# Fitting a minibinder to a hydrophobic face of the bin3 DNA-invertase

An oily protein surface offers plenty to bury but few directional bonds to hold a partner in one orientation. This was the problem posed by the putative transposon Tn552 DNA-invertase bin3 from Lachnospiraceae, whose largely helical site is rich in isoleucine, leucine and valine, with scattered polar groups. All structures and binding effects here were computed, by modelling interfaces and scoring them, and none was measured.

Target sequence: MSKTYGYARVSSKEQHLDRQILRLQEYVEKDQIIVDKQSGATLERPGYQALKGQLGLRAGDVLYICSLDRLSRNKNDLKNEIRWFQEHDVRLMILDLPTSMIQVPKGQEWIIQMVENILIEVLASIAENERNTTRQRQRGNRSRPDER

Starting binder: PREEFRDALKHLSKKHLKIILRELADILRDYDSEDAEELERIAENDDASNEEIIDYIVEYVSEILGW

Modelled complex:
């Protein structure tokens, strides 16, 4: 029997926990929504770590989050978190990424996980490269625009 | 990884491929608005074939990731 969880996280300066819970409640019972509130400069996530622990998520379970930054703001850590869900056969549903929520026949969920991982890599690559390569792409060919 | 990605996309319906295409457009919107508008145009084209949509997804992703 698979279980469905939600995860919400706010910093001490972020005041929109209620909005996250409201969005998640469309898919998850309120008592299955795990919440982390961070205070000060500490970014510990005890609820998230409990979900990844022995008493939490199991293969076949589903986890809903509103956006990727609820898992991590660091793109390298984000790749590791996504790999964890894939390796443990936990379906990650991300409300702000509609592709992640596509329903496919049982046994084909790996397709959506692959596409989701690739789109996250695209997002990370664009954020990293925006300052370096944007002019070249908008001008078409990847050759340097003014070479002798 | 290009061929593997293309093969995976072939399993998806046109409806799902358009969802992916729109999400790619959203990702690109702040980076290259012309590319984002082109992807959105294809996503709204009722006459686009699955192969055409897949080609757009694969080509843009491959270019961005350096495949």
């Amino acid at each position: 029997m698979s279980k469905t969880y939600g995860y919400a996280r706010v910093s001490s300066k972020e005041q929109h926990l209620d909005r996250q819970i409201l969005r998640l409640q469309e898919y998850v019972e309120k008592d299955q929504i795990i919440v982390d509130k961070q205070s000060g400069a500490t970014l510990e996530r005890p609820g998230y770590q409990a979900l990844k622990g022995q008493l939490g998520l199991r293969a076949g379970d589903v986890l809903y989050i509103c956006s990727l930054d609820r898992l991590s703001r660091n793109k390298n850590d984000l790749k590791n978190e996504i790999r964890w869900f894939q390796e443990h056969d936990v379906r990650l549903m991300i409300l702000d990424l509609p592709t992640s929520m596509i329903q496919v026949p049982k046994g084909q969920e790996w397709i959506i996980q692959m596409v989701e991982n690739i789109l996250i890599e695209v997002l990370a690559s664009i954020a990293e490269n925006e300052r370096n390569t944007t002019r070249q792409r908008q001008r078409g060919n990847r050759s340097r625009p003014d070479e002798r | 990884p290009r061929e593997e990605f293309r093969d995976a996309l072939k399993h998806l319906s046109k409806k799902h491929l358009k969802i992916i295409l729109r999400e790619l457009a959203d990702i690109l919107r702040d980076y290259d608005s012309e590319d984002a508008e082109e992807l959105e145009r294809i996503a709204e084209n009722d006459d686009a074939s699955n192969e055409e949509i897949i080609d757009y997804i694969v080509e843009y992703v491959s270019e961005i990731l350096g495949w």

The binder had four helices and 67 residues, so every higher residue number belongs to the target. A script chose the swaps, making each variant from the baseline, the best design up to that point.

## Helix 2 and its neighbors

The first variant put aspartate in place of Glu4, valine in place of Ile20 and alanine in place of Ile57. Glu4, in helix 1, had rested on target Met114, and Ile20, in helix 2, on Thr99, Ile102 and Val115. Ile57, in helix 4, had no consistent target partner. The calculation strongly disfavored the variant and could not place it reliably. Valine is a carbon shorter than isoleucine and may have left a gap, while alanine may have loosened the binder's own fold.

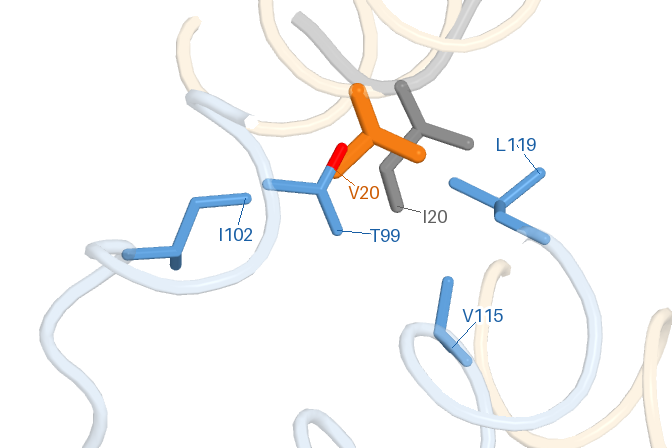
Valine (orange) in place of Ile20 (gray), overlaid on the baseline pose, with target Thr99, Ile102, Val115 and Leu119 in blue. Here and below, any dashes link polar atoms that lie close in one sampled model; a bond that most other predictions lack is treated as absent in the text.

Next came threonine in place of Ile20, alanine in place of Glu23 and phenylalanine in place of Tyr31, all in helix 2. Glu23 had lain against target Leu97, Thr99 and Leu119, hydrogen bonding to both the backbone and side chain of Thr99. Tyr31 had covered Ile126. This variant scored far below the baseline, with no dependable binding geometry. Alanine's side chain cannot hydrogen bond, so a lost polar anchor was one plausible cause.

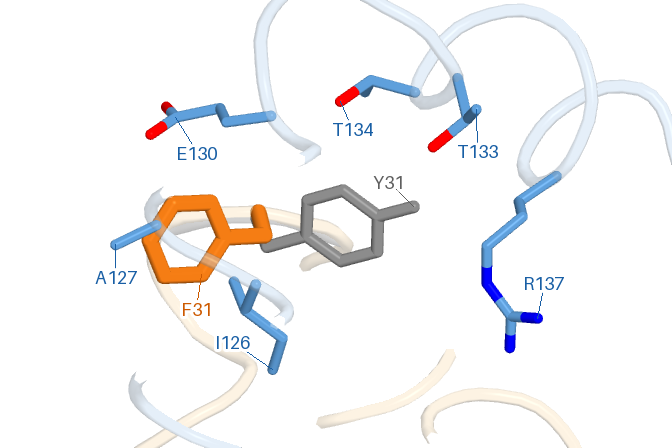
Phenylalanine in place of Tyr31, overlaid on the baseline pose near target Ile126, Ala127 and Glu130.

Histidine in place of Glu23 and leucine in place of Tyr31 altered the same partners of Thr99 and Ile126, alongside aspartate in place of Tyr60, which had no stable target contact. Predicted binding weakened greatly. His23 still hydrogen bonded to the Thr99 side chain but not its backbone. Leu31 reached Ile126, although binder Leu28 no longer did. The missing backbone bond may have mattered, since a carboxylate is well suited to accepting one.

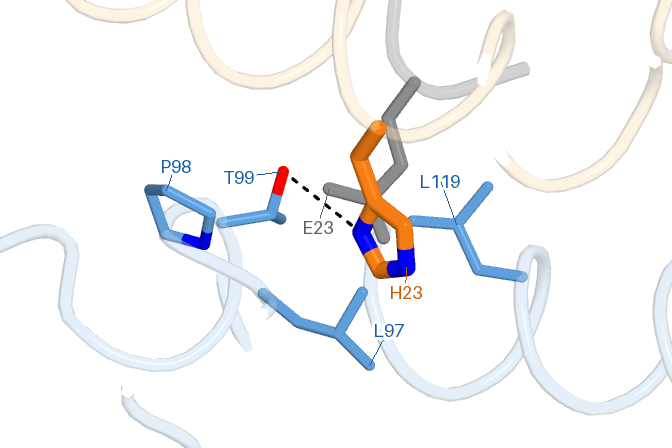
Histidine in place of Glu23, beside target Leu97, Pro98, Thr99 and Leu119.

Another variant combined methionine in place of His11, methionine in place of Glu23 and threonine in place of Ile64. His11 had touched target Ile111, while Ile64 had met Val122 and Ile126 and made a backbone hydrogen bond to Ser125. The set was heavily disfavored, and its placement was uncertain. Methionine has roughly glutamate's reach but probably could not replace its bonds to Thr99.

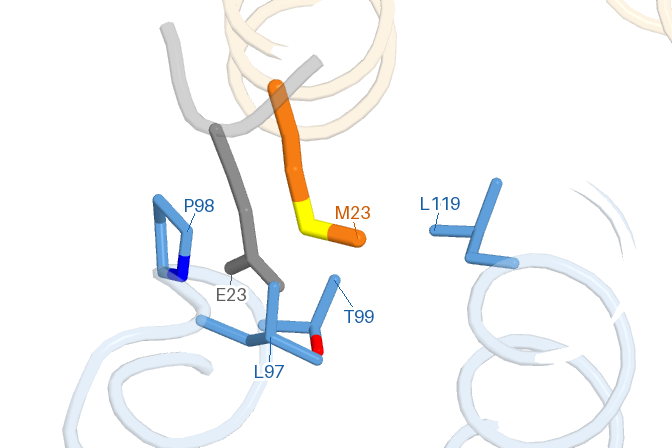
Methionine in place of Glu23, with target Leu97, Thr99 and Leu119.

Farther along helix 2 came lysine in place of Ile27, serine in place of Asp30 and methionine in place of Tyr31. Ile27 had leaned on target Leu123 and Tyr31 on Ile126, while Asp30 only grazed Glu130. The variant fell far below the baseline and yielded no trustworthy arrangement. Bringing a charge against Leu123 may have been costly.

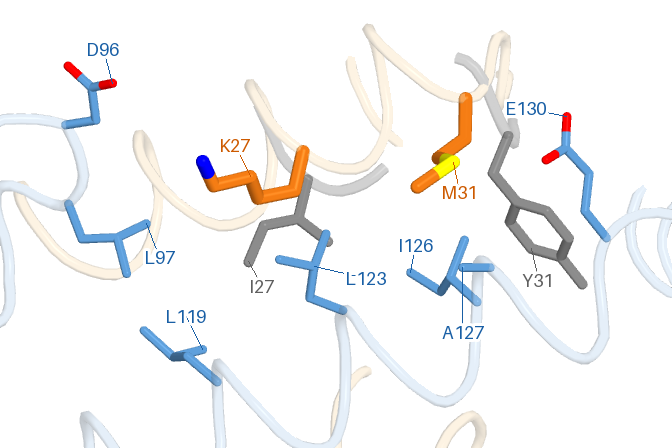
Methionine in place of Tyr31 and lysine in place of Ile27, overlaid on the baseline pose near target Leu123, Ile126 and Glu130.

## The hydrophobic stretch from Ile102 to Val122

Leucine in place of Phe5, tryptophan in place of Leu12 and asparagine in place of Ile20 changed the cover over this stretch. Phe5 had contacted target Val115 and Ile118, and the loop residue Leu12 had contacted Ile111 and Ile112. The swaps were predicted to weaken binding sharply, and no convincing complex emerged. Asparagine's amide likely suited its oily surroundings poorly, though either change in size could also have hurt.

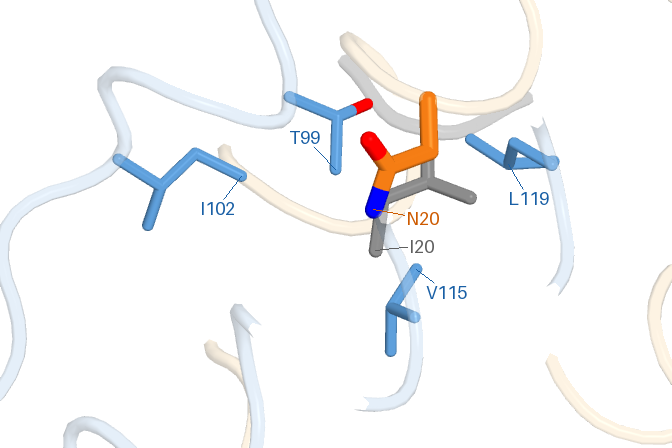
Asparagine in place of Ile20, overlaid on the baseline pose beside target Thr99, Ile102 and Val115.

The next variant carried alanine in place of Ile20, methionine in place of Leu24 and methionine in place of Leu65. Leu24 had brushed target Leu119 and Val122, and Leu65, in helix 4, had sat against Glu121 and Val122. It scored far below the baseline. The binder lay differently, with Ala20 lacking a regular partner, Met24 on Met114, and Met65 over at Ile102, Val104, Pro105 and Ile111. The original side chains may therefore have helped set the binder's orientation.

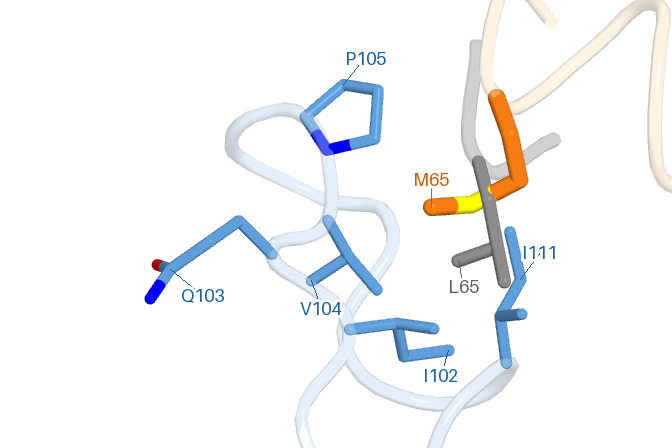
Methionine in place of Leu65, with the old binder overlaid on the new pose near target Ile102, Val104, Pro105 and Ile111.

Threonine in place of Glu4 came with tryptophan in place of His16 and tyrosine in place of Asp32. The old residues had touched target Met114, Ile102 and, faintly, Arg137, respectively. The calculation strongly disfavored the combination. Trp16 spread over Ile102, Val104 and Ile112, and His11 gained a backbone hydrogen bond to Gln108, but the binder shifted and Ile20 left Thr99. The large ring may have gained its contacts at the expense of the overall fit.

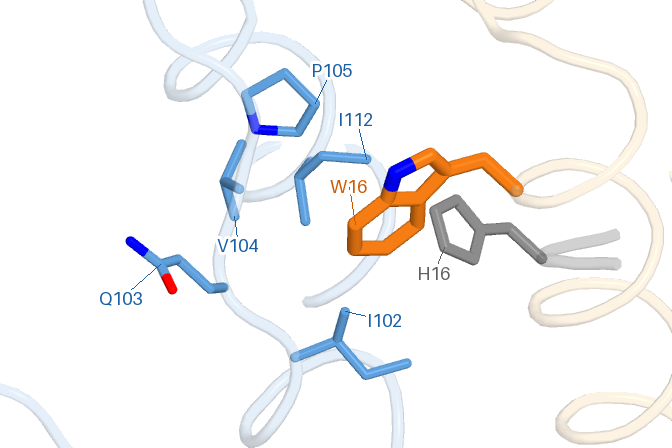
Tryptophan in place of His16, with target Ile102, Val104 and Ile112.

Asparagine in place of Leu12, methionine in place of Ile20 and phenylalanine in place of Leu65 altered side chains that had met target Ile111, Val115 and Val122, respectively. Predicted binding was much weaker, with no well-defined placement. There were thus no contacts to explain the result, though a polar residue at position 12 seemed a poor match for isoleucines.

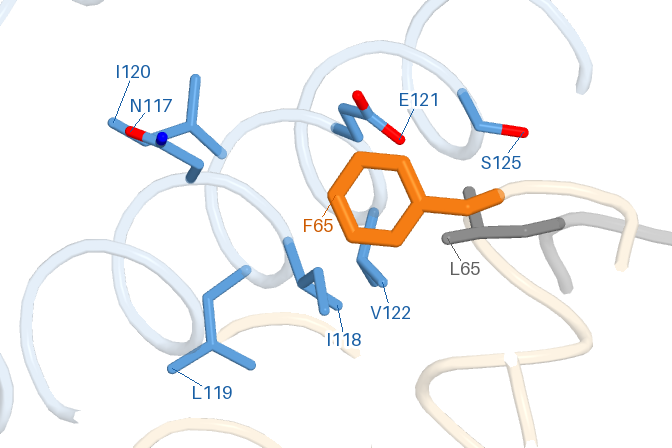
Phenylalanine in place of Leu65, overlaid on the baseline pose near target Ile118, Glu121 and Val122.

Valine in place of Leu12 and tyrosine in place of Ile20 revisited those patches, joined by phenylalanine in place of Val61, which had touched target Val122. This variant also scored far below the baseline and could not be positioned with confidence. Two added aromatic rings may have crowded the helices.

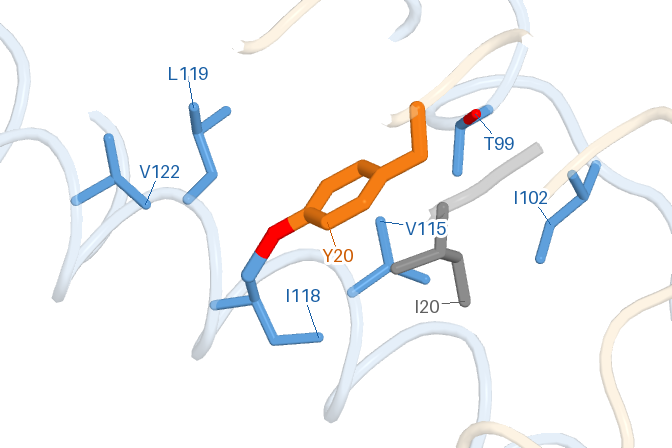
Tyrosine in place of Ile20, among target Thr99, Ile102, Val115 and Leu119.

## Around Thr99 and Ile102

The following variant had aspartate in place of Glu4, aspartate in place of Glu23 and phenylalanine in place of Leu28. Glu4 had met target Met114, Glu23 had bonded to Thr99, and Leu28 had touched Ile126. The calculation strongly favored it, and it became the baseline.

Asp23 kept the hydrogen bonds to Thr99 and the contact with Leu97 but withdrew from Leu119. Phe28 lay on Ile126, Asp4 only skimmed Met114, and Ile64 lost its backbone bond to Ser125. The shorter acid may have held the anchor while keeping charge away from Leu119, and the ring may have covered Ile126 better. No swap was tested alone, so none could take the credit.

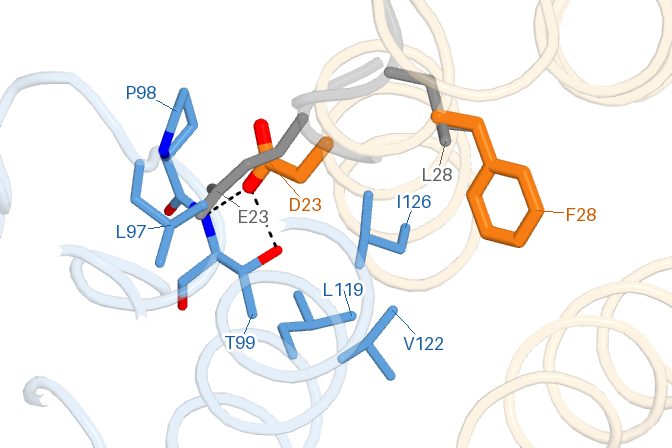
Aspartate in place of Glu23 and phenylalanine in place of Leu28, with target Leu97, Thr99, Leu119 and Ile126.

Onto this baseline went threonine in place of Ala8, aspartate in place of Leu12 and arginine in place of His16. The old residues had contacted target Trp110, Ile111 and Ile102, respectively. Binding was predicted to weaken greatly, and the model found no reliable orientation. Charged groups give up favorable contact with water when buried against isoleucines, which probably contributed.

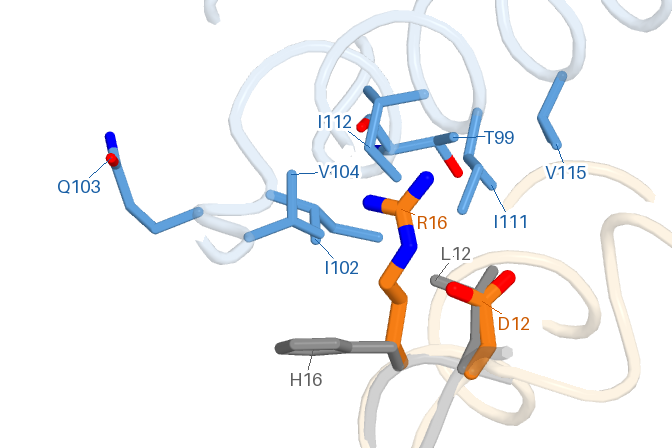
Arginine in place of His16 and aspartate in place of Leu12, overlaid on the baseline pose near target Ile102, Ile111 and Ile112.

Isoleucine in place of His11, histidine in place of Ile19 and lysine in place of Asp30 followed. His11 had rested on target Ile111 and Ile19 on Pro98 and Ile102, with Asp30 just reaching Glu130. The result scored far below the baseline. Ile11 retained Ile111, but the binder moved, His19 kept only Pro98, and Lys30 formed no lasting pair with Glu130. Reduced cover over Ile102 was a possible cause.

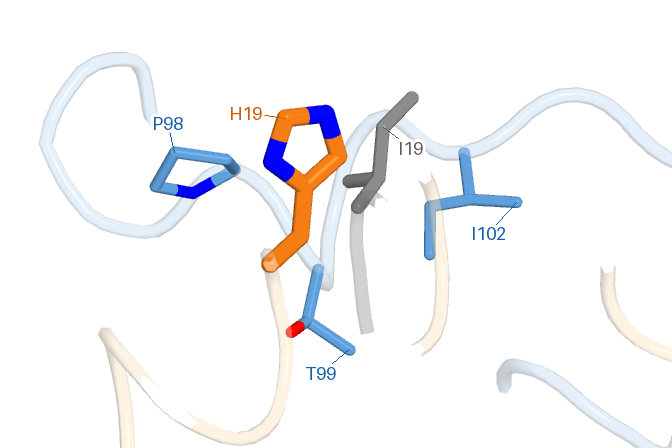
Histidine in place of Ile19, beside target Pro98, Thr99 and Ile102.

## The flanks formed by helices 1 and 4

One variant introduced glutamine in place of Asp35, arginine in place of Leu65 and valine in place of Trp67. In this baseline Asp35 had grazed target Arg144, Leu65 had met Glu121 and Val122, and Trp67 had covered Ile118. It was strongly disfavored, leaving the geometry unresolved. Arginine could in principle pair with Glu121, but lost hydrophobic packing likely outweighed any such benefit.

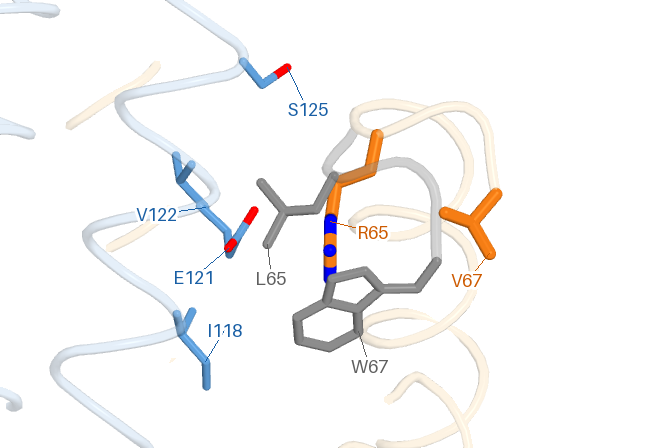
Arginine in place of Leu65 and valine in place of Trp67, with target Ile118, Glu121 and Val122.

Isoleucine in place of Ala8 and tyrosine in place of His11 changed the partners of target Trp110 and Ile111, together with methionine in place of Leu24, which had lightly touched Leu119 and Val122. The variant scored about level with the baseline and was not kept. Ile8 reached Trp110, Ile111 and Met114, Tyr11 stayed on Ile111, and Met24 settled on Leu119, but Phe5 lost Val115. Gains and losses in packing may have cancelled.

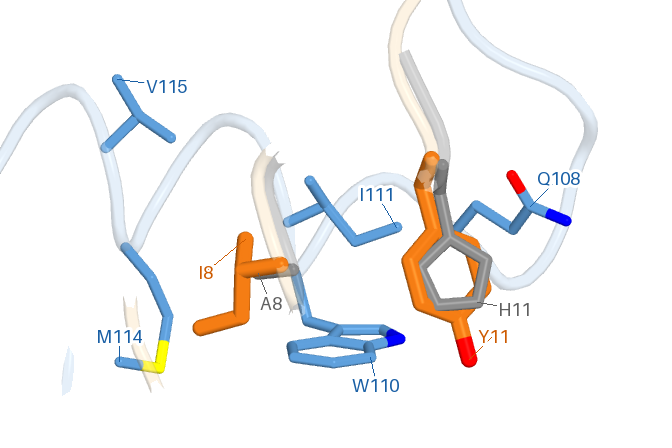
Isoleucine in place of Ala8 and tyrosine in place of His11, with target Trp110, Ile111 and Met114.

Alanine in place of Lys14 was combined with alanine in place of Val61 and glutamine in place of Ile64. Lys14 had no persistent target contact, Val61 had touched Ile118 and Val122, and Ile64 had touched Val122 and Ile126. The swaps were predicted to strengthen binding and were carried forward.

Gln64 preserved the old packing while adding backbone and side-chain hydrogen bonds with Ser125. Ala61 made only glancing contact, and Ala14 had no steady partner. Elsewhere, Phe28 gained Val122 and Tyr31 gained Glu130. Glutamine's nonpolar stem and polar tip plausibly suited this mixed surface, and the smaller Ala61 may have made room for Phe28, though these effects were not separated.

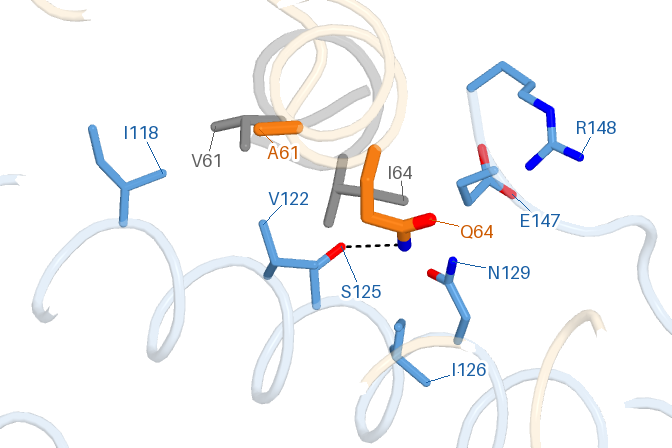
Glutamine in place of Ile64 and alanine in place of Val61, with target Ile118, Val122, Ser125 and Ile126.

## The whole interface

That variant was the best overall and scored far above the start, differing from it at Asp4, Ala14, Asp23, Phe28, Ala61 and Gln64.

Final binder: PREDFRDALKHLSAKHLKIILRDLADIFRDYDSEDAEELERIAENDDASNEEIIDYIVEYASEQLGW

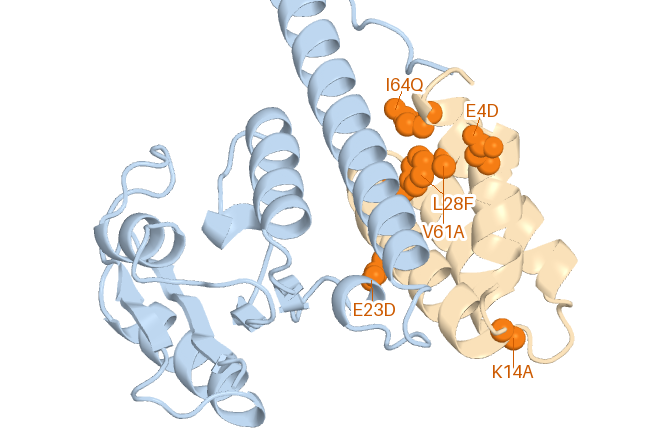
The final complex, with the target pale blue, the binder pale orange and side chains that differ from the start as orange spheres.

The predictions favored continuous nonpolar cover of this target. Binder Phe5, Ala8, Leu12 and Trp67 served the stretch from Trp110 to Ile118, while Ile19 and Ile20 covered Pro98, Thr99, Ile102 and Val115, flanked by the rings of His11 and His16. Leu24, Ile27, Phe28, Tyr31 and Leu65 lined the stretch from Leu119 to Ile126. Polar groups were favored where they had partners: a short carboxylate at position 23 for Thr99, and an amide at 64 for Ser125. Tyr31 also hydrogen bonded to Asn129 in the final model.

Because swaps always came in groups, lessons about single positions remained inferences. Still, the calculation disfavored every variant that replaced Leu12, Ile20, Tyr31 or Leu65, or removed the acid at 23. The predictions favored keeping those features, and avoiding both new charges against the oily face and bulk that displaced the binder.